The starting design is a nanobody set against a mostly helical face of a STAS domain-containing protein from the Bacteroidota/Chlorobiota group.

Target: MMVSHQNAKAASIQLGTNVLGGADAVEFSTLVRELGDKGVTTLVIDMSNVQIMNSSGLGMLVASLSTMRKFGGTVKFAAVPEKVQTLLTMTHLNSVFQMYPTTQEALDSQ

Starting nanobody: QVQLVESGGGLVQAGGSLRLSCVVSGSTFSFFIAGWYRQAPGKQRELVAAITGGGSTAYVDSVKGRFTISKDNAKKTVYLQMNSLKPEDTADYFCNLLPGPSIGDSVWGQGTQVTVSS

Predicted structure:
Amino acid sequence: MMVSHQNAKAASIQLGTNVLGGADAVEFSTLVRELGDKGVTTLVIDMSNVQIMNSSGLGMLVASLSTMRKFGGTVKFAAVPEKVQTLLTMTHLNSVFQMYPTTQEALDSQ
Amino acid sequence: QVQLVESGGGLVQAGGSLRLSCVVSGSTFSFFIAGWYRQAPGKQRELVAAITGGGSTAYVDSVKGRFTISKDNAKKTVYLQMNSLKPEDTADYFCNLLPGPSIGDSVWGQGTQVTVSS
């Protein structure tokens, strides 16, 4: 996972190819909490590299929104692959996340 | 085989409260995501709230601040507390549970009707 800061309040995390939970979910949740502690209120999850995601991956995304909301912030998705868009639509989780074609568009949105 | 039974719906006046219950049977109470969904007459089914097995929650904007999703592991139950109810909340409410790593394994309940009179 790769973290980039746009400024003090906005950052992005680029996910790896396999979003299946486990140790990666623990690392991801730690990063989200650390960003919130540092004052980040807009978190963009860049999914351009994602090839496979399962139920644990979706739960990880829901947990990130819950965490950022506790810090007064929000989570946005960028570059969501068709397979992940299908998973979000099947669960209707697409209703709770704002999605953008690119990370920069997500960071620039308001 | 996992089965879900919703209850707690009914008729209530605007501004009132209801608590919906979704009792899970046929497995240990272990899931990746559970959710409450609703379908109003003539509309598509939509998510209302979701909860992870770890207790993290998400809400659609229309219910944020009014509805609370929670769980009780001992009772194998997922709850939806609905406060400050509006006529727009009138719908059939459904529970869905995703028990395994495959999203295709999700399970739906039969639903419970909520009617909010003005």

Numbering runs sequentially along each chain, with no antibody scheme, and target residues are always marked as such. All structures and outcomes here come from computation; none has been measured in the laboratory.

In the nanobody's CDR3, G100 and P101 hydrogen-bond through their backbone to target S55, L98 rests against that serine, and I103 meets target S55, L58 and L87. F32 and I33 of CDR1 and T52 and S56 of CDR2 lie along the target helix from S55 to A63. Framework residues Y37 and L47 cover target T91, H92 and L93. Each variant is compared with the baseline, the best design up to that point.

What does T52K+S102T do, given that T52 sits against target G59 and V62 while S102 grazes target S55?

Prediction: It scores far below the baseline, with no reliable binding pose. A long, charged lysine may not fit so close to the helix, though the two mutations cannot be judged separately.

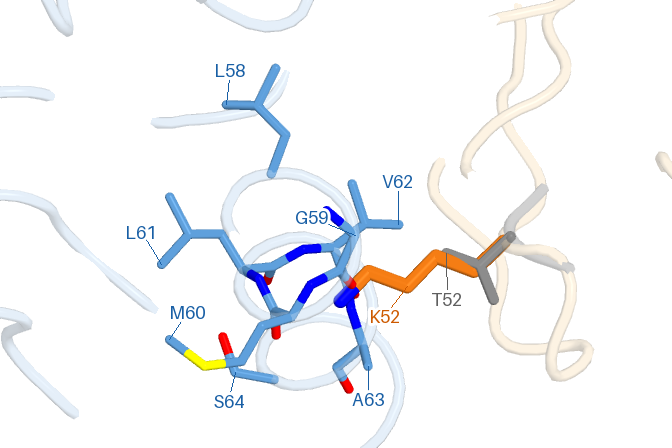
T52K overlaid on the earlier pose near target G59 and V62, with the old side chain gray, the new one orange and target residues blue. Here and below, any dashes link polar atoms that lie close in one sampled model; some don't hold up in repeat predictions, and the text doesn't count them.

A58 in CDR2 only just reaches target V62, L65 and V96. How does A58Y fare?

Prediction: The calculation strongly disfavors it and settles on no dependable pose. Tyrosine's rigid ring is probably too large for the space between these hydrophobic side chains.

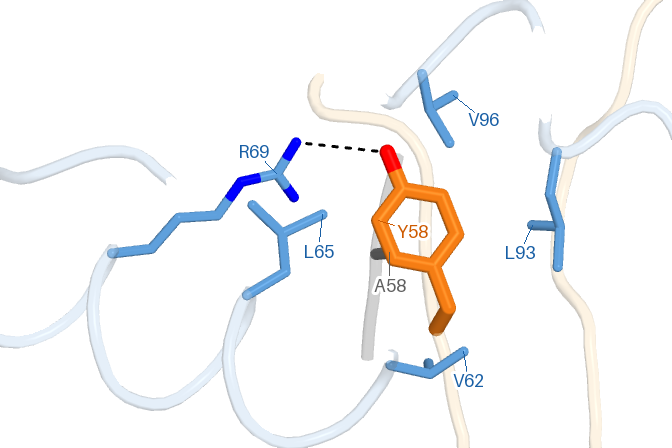
A58Y with target V62, L65 and V96.

P101 makes backbone hydrogen bonds to target S55. What follows from P101L?

Prediction: This mutation is predicted to impair binding. L101 leans on target L87, but the hydrogen bonds disappear, as do the contacts of L98 with target S55 and I103 with target L58. Leucine seems to draw the loop out of its bonding position.

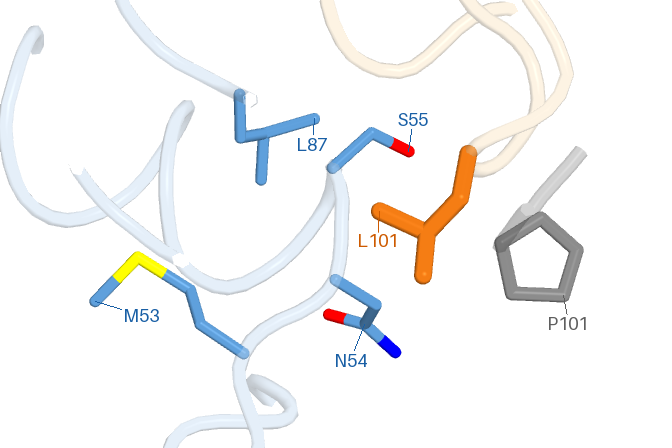
P101L near target S55 and L87, with the old binder overlaid on the new pose.

Its neighbor G100 also bonds to target S55 through the backbone. What about G100F?

Prediction: The variant badly underperforms in silico, and its placement is uncertain. Glycine allows close approach and unusual backbone angles, either of which phenylalanine could prevent.

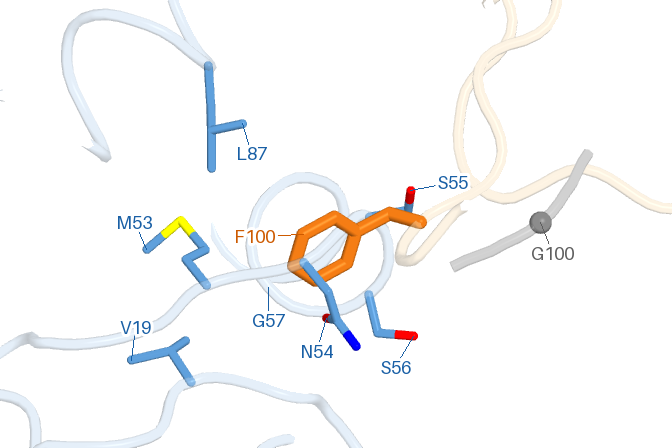
G100F overlaid on the earlier pose near target N54, S55 and S56.

What if both of these partners of target S55 change, in G100P+P101V?

Prediction: Again no convincing complex emerges, and the variant scores well below the baseline. Proline restricts the backbone and has no amide hydrogen, so moving it one place earlier could reshape the turn, although valine may contribute too.

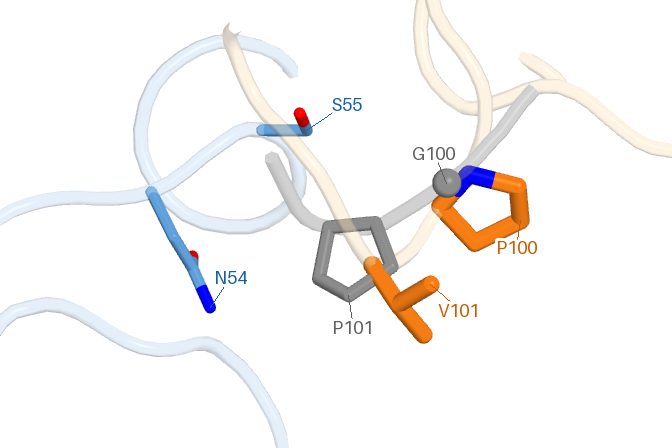
G100P+P101V overlaid on the earlier pose beside target N54 and S55.

The nanobody's S56 lies against target A63. What is the effect of S56T?

Prediction: Binding is predicted to suffer greatly, with no trustworthy pose. The contacts do not explain so large an effect from one methyl group; branching may be awkward in this CDR2 turn.

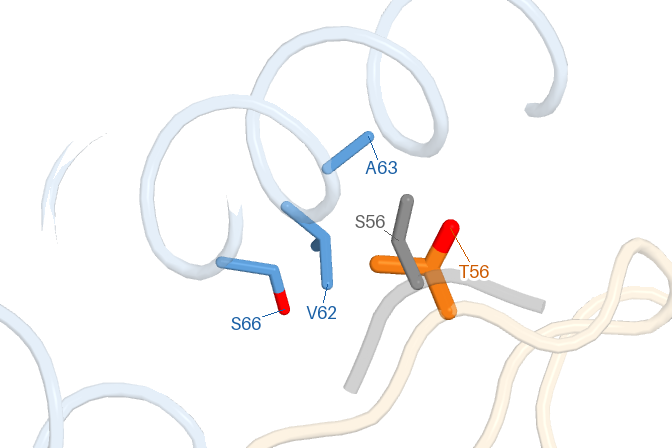
S56T with target V62, A63 and S66.

L98 rests on target S55. How does L98Y compare?

Prediction: It scores below the baseline. Y98 meets target L87 and M90, and the nanobody shifts. F32 trades target S56 for target N54, L58 and L87, while I33 leaves target G59 and the nanobody's S56 leaves target A63. The ring apparently finds new partners at the expense of the fit along the helix.

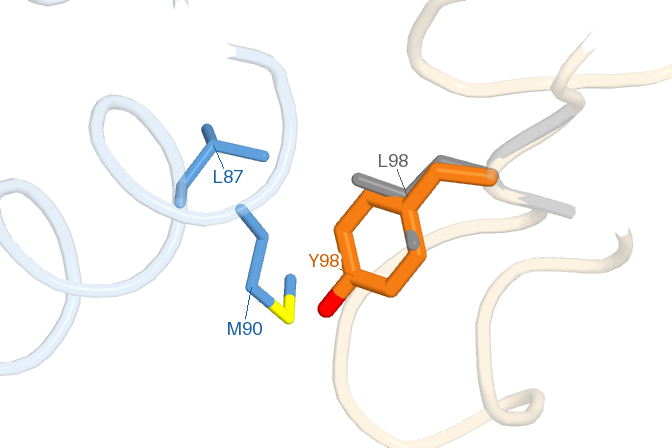
L98Y near target L87 and M90, with the old binder overlaid on the new pose.

And L98S, which puts a small polar residue at that contact with target S55?

Prediction: It is heavily disfavored by the calculation, which cannot place it with confidence. Leucine's hydrophobic bulk may be needed to fill the interface or support CDR3.

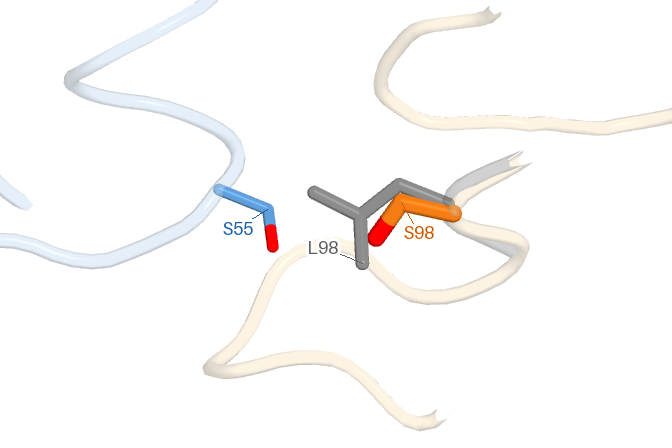
L98S overlaid on the earlier pose beside target S55.

What comes of T57I+L98F, where T57 skims target V62 and S66 and L98 touches target S55?

Prediction: The pair underperforms in silico. I57 stays in light contact, while F98 moves onto target M90 and T91. The pose slides, and I33 and T52 lose target G59 and V62, respectively. The resemblance to L98Y suggests that the ring is responsible, though T57I is not tested alone.

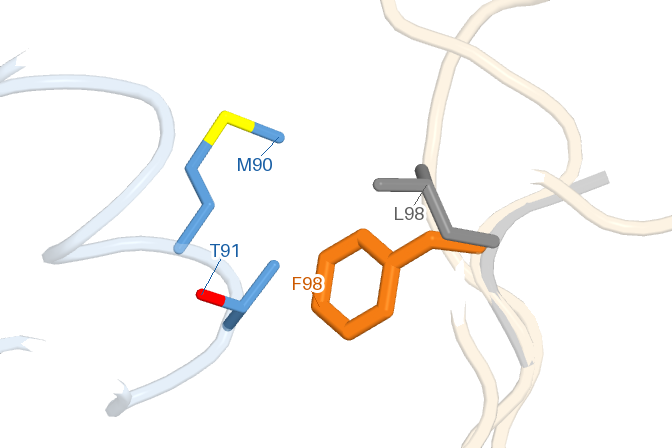
L98F near target M90 and T91, with the old binder overlaid on the new pose.

Back at A58, with its faint contacts to target V62, L65 and V96, what does A58I do?

Prediction: It is predicted to improve binding and becomes the baseline. I58 nestles against target V62, L65 and S66, and two backbone hydrogen bonds appear, from T57 to target S66 and from Y59 to target R69. Isoleucine likely fills space that alanine leaves empty, without tyrosine's bulk, and steadies the neighboring strand.

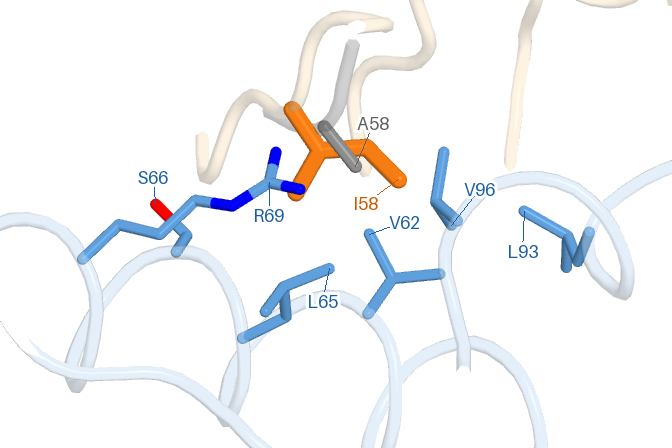
A58I with target V62, L65, S66 and V96.

With I58 in place, the nanobody's S56 still touches target A63. How does S56G fare?

Prediction: The calculation disfavors it. G56 gives up target A63 and only brushes target S66, although I58 gains target V96. Taken with S56T, this suggests that serine is a close match for the available space.

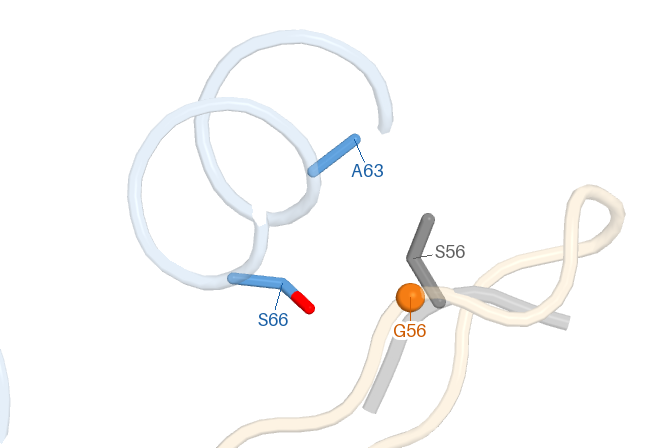
S56G with target A63 and S66.

I33 covers target L58 and G59, and the backbone of Y59 bonds to target R69. What about I33R+Y59D?

Prediction: The variant falls far below the baseline and lacks a credible pose. Burying arginine against a nonpolar stretch of helix is a plausible cause, but losing the tyrosine ring could also matter.

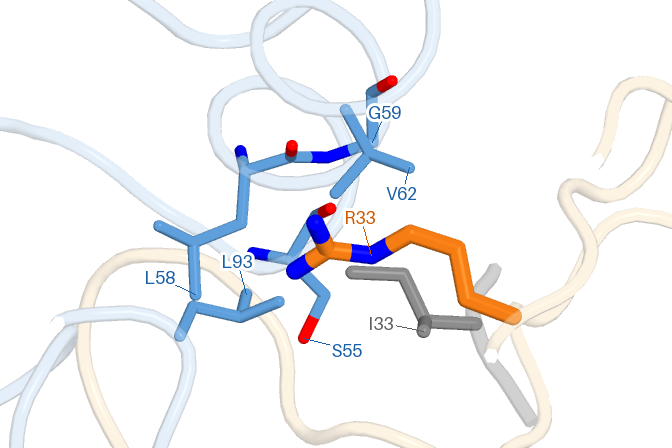
I33R overlaid on the earlier pose near target L58, G59 and V62.

What does T52Y+S102Y do, replacing a close partner of target G59 and V62 and a marginal one of target S55?

Prediction: Predicted binding is severely impaired, and the pose is unresolved. As with T52K+S102T, crowding at nanobody position 52 is a reasonable suspicion, but both variants also change S102.

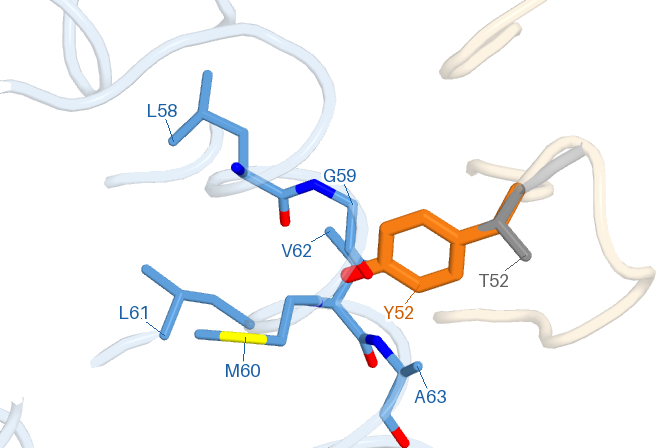
T52Y overlaid on the earlier pose near target G59 and V62.

P101 bonds to target S55, and I103 now touches target N54, S55, L58 and L87. How does P101L+I103P compare?

Prediction: It underperforms the baseline in silico. L101 contacts target N54, S55 and L87, while P103 meets target M90 instead. Neither position 100 nor 101 of the nanobody keeps its hydrogen bonding to target S55, and the new packing apparently cannot compensate.

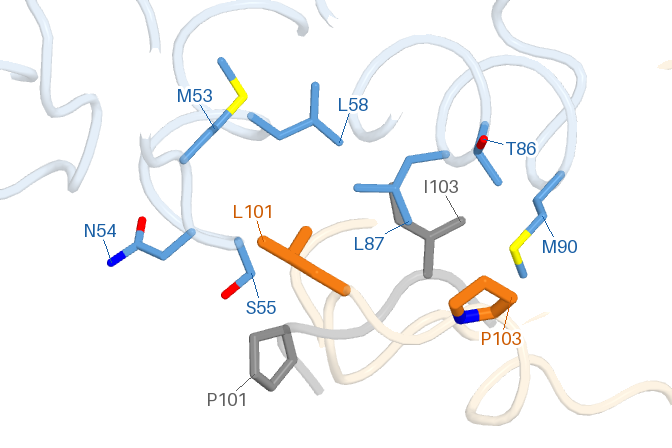
P101L+I103P near target S55, L87 and M90, with the old binder overlaid on the new pose.

What happens with S56R+I103V, which alters the partner of target A63 and that same I103 contact around target L58?

Prediction: This combination is disfavored by the calculation. The nanobody shifts, placing R56 on target G59 and V103 on target T86, L87 and M90, while I33 loses target L58 and G59. Arginine may be too long for serine's place, though neither mutation is isolated.

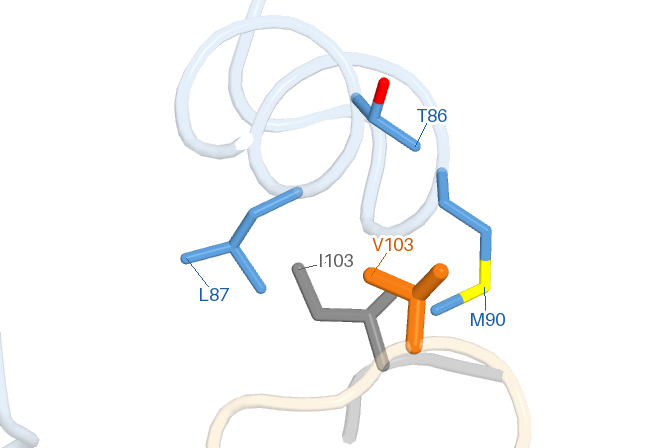
I103V near target T86, L87 and M90, with the old binder overlaid on the new pose.

G104 in CDR3 makes only glancing contact with target M90. What is the result of G104R?

Prediction: It outperforms the baseline in silico and is carried forward. R104 has no consistent target partner, so the contacts leave the gain unexplained. Replacing glycine might make the loop less flexible.

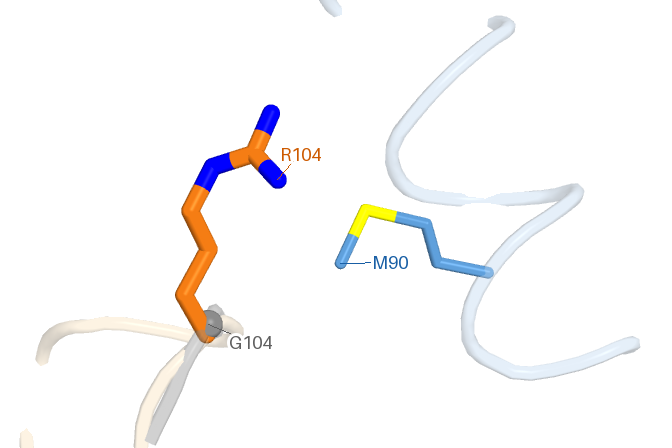
G104R with target M90.

S102 grazes target S55, and I103 sits against target S55, L58 and L87. What about S102D+I103V?

Prediction: The calculation favors the pair, and both join the baseline. D102 and V103 keep the same partners, so the reason is unclear and neither can take the credit alone. Valine evidently can occupy this site, which casts more suspicion on arginine in S56R+I103V.

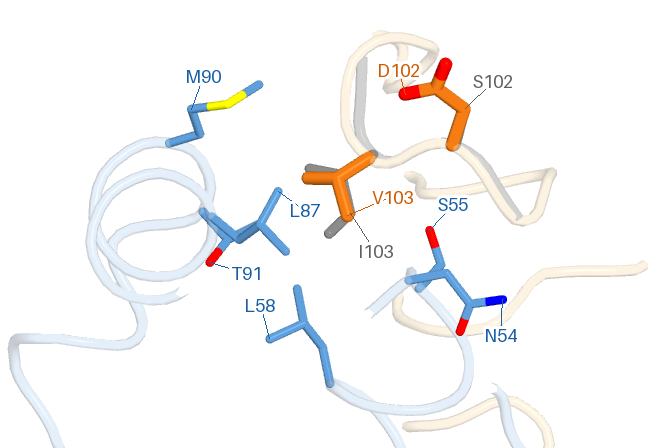
S102D+I103V with target S55, L58 and L87.

I58 now contacts target V62, L65, S66 and V96. How does its isomer fare, in I58L?

Prediction: It scores far below the baseline. L58 of the nanobody keeps target V62, L65 and V96 and adds target L93 and F97, but loses target S66. Shape seems to count for more than hydrophobicity, and isoleucine's branch near the backbone may suit this strand better. The contacts alone do not account for the size of the drop.

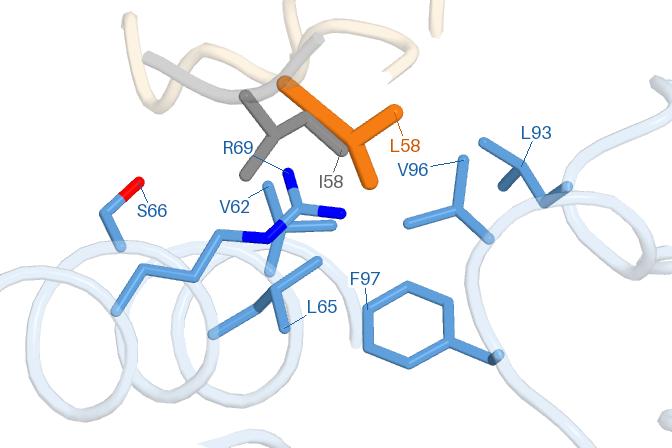
I58L with target V62, L65, S66, L93, V96 and F97.

P101 now touches target N54 as well as bonding to target S55. What does P101T do?

Prediction: It scores about level with the baseline, which keeps proline. T101 preserves the contact and the hydrogen bonds. Unlike leucine, compact threonine appears to leave the backbone in position.

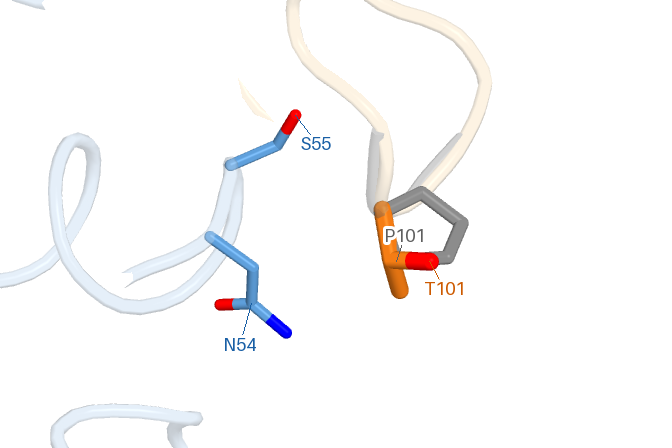
P101T with target N54 and S55.

The best design overall carries A58I+S102D+I103V+G104R. It scores far above the starting nanobody, with a confidently predicted interface in which R104 now rests on target M90.

Final nanobody: QVQLVESGGGLVQAGGSLRLSCVVSGSTFSFFIAGWYRQAPGKQRELVAAITGGGSTIYVDSVKGRFTISKDNAKKTVYLQMNSLKPEDTADYFCNLLPGPDVRDSVWGQGTQVTVSS

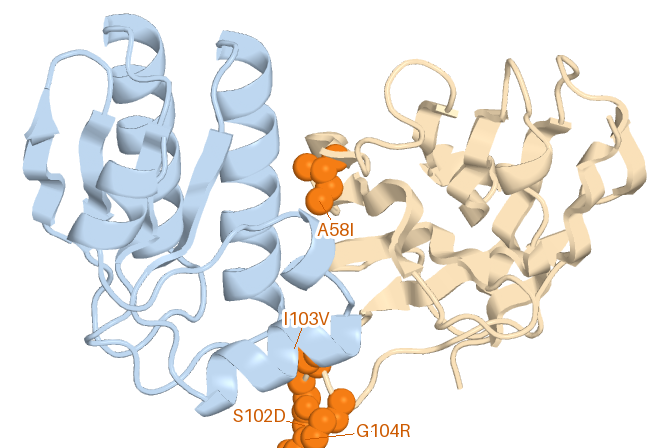
The whole final complex, with the target pale blue, the binder pale orange and side chains that differ from the start shown as orange spheres.

What does this target want from a binder? The predictions favor a CDR3 backbone that hydrogen-bonds to target S55, using glycine at nanobody position 100 and proline or threonine at 101. They favor isoleucine at nanobody position 58, against target V62, L65, S66 and V96, flanked by backbone bonds to target S66 and R69. Leucine at 98 and serine at 56 beat every replacement tried, and D102, V103 and R104 form the preferred continuation of CDR3.

The modelled interface also relies on F32, I33 and T52 along the target helix, and on Y37, R45 and L47 around target T91, H92 and L93, though none of these is mutated alone. The calculations argue against rings at nanobody positions 58, 98 and 100, leucine at 58 or 101 and, less certainly, bulky or charged residues at 33 and 52. New contacts are a poor trade when they cost the hydrogen bonds to target S55 or the close fit along its helix.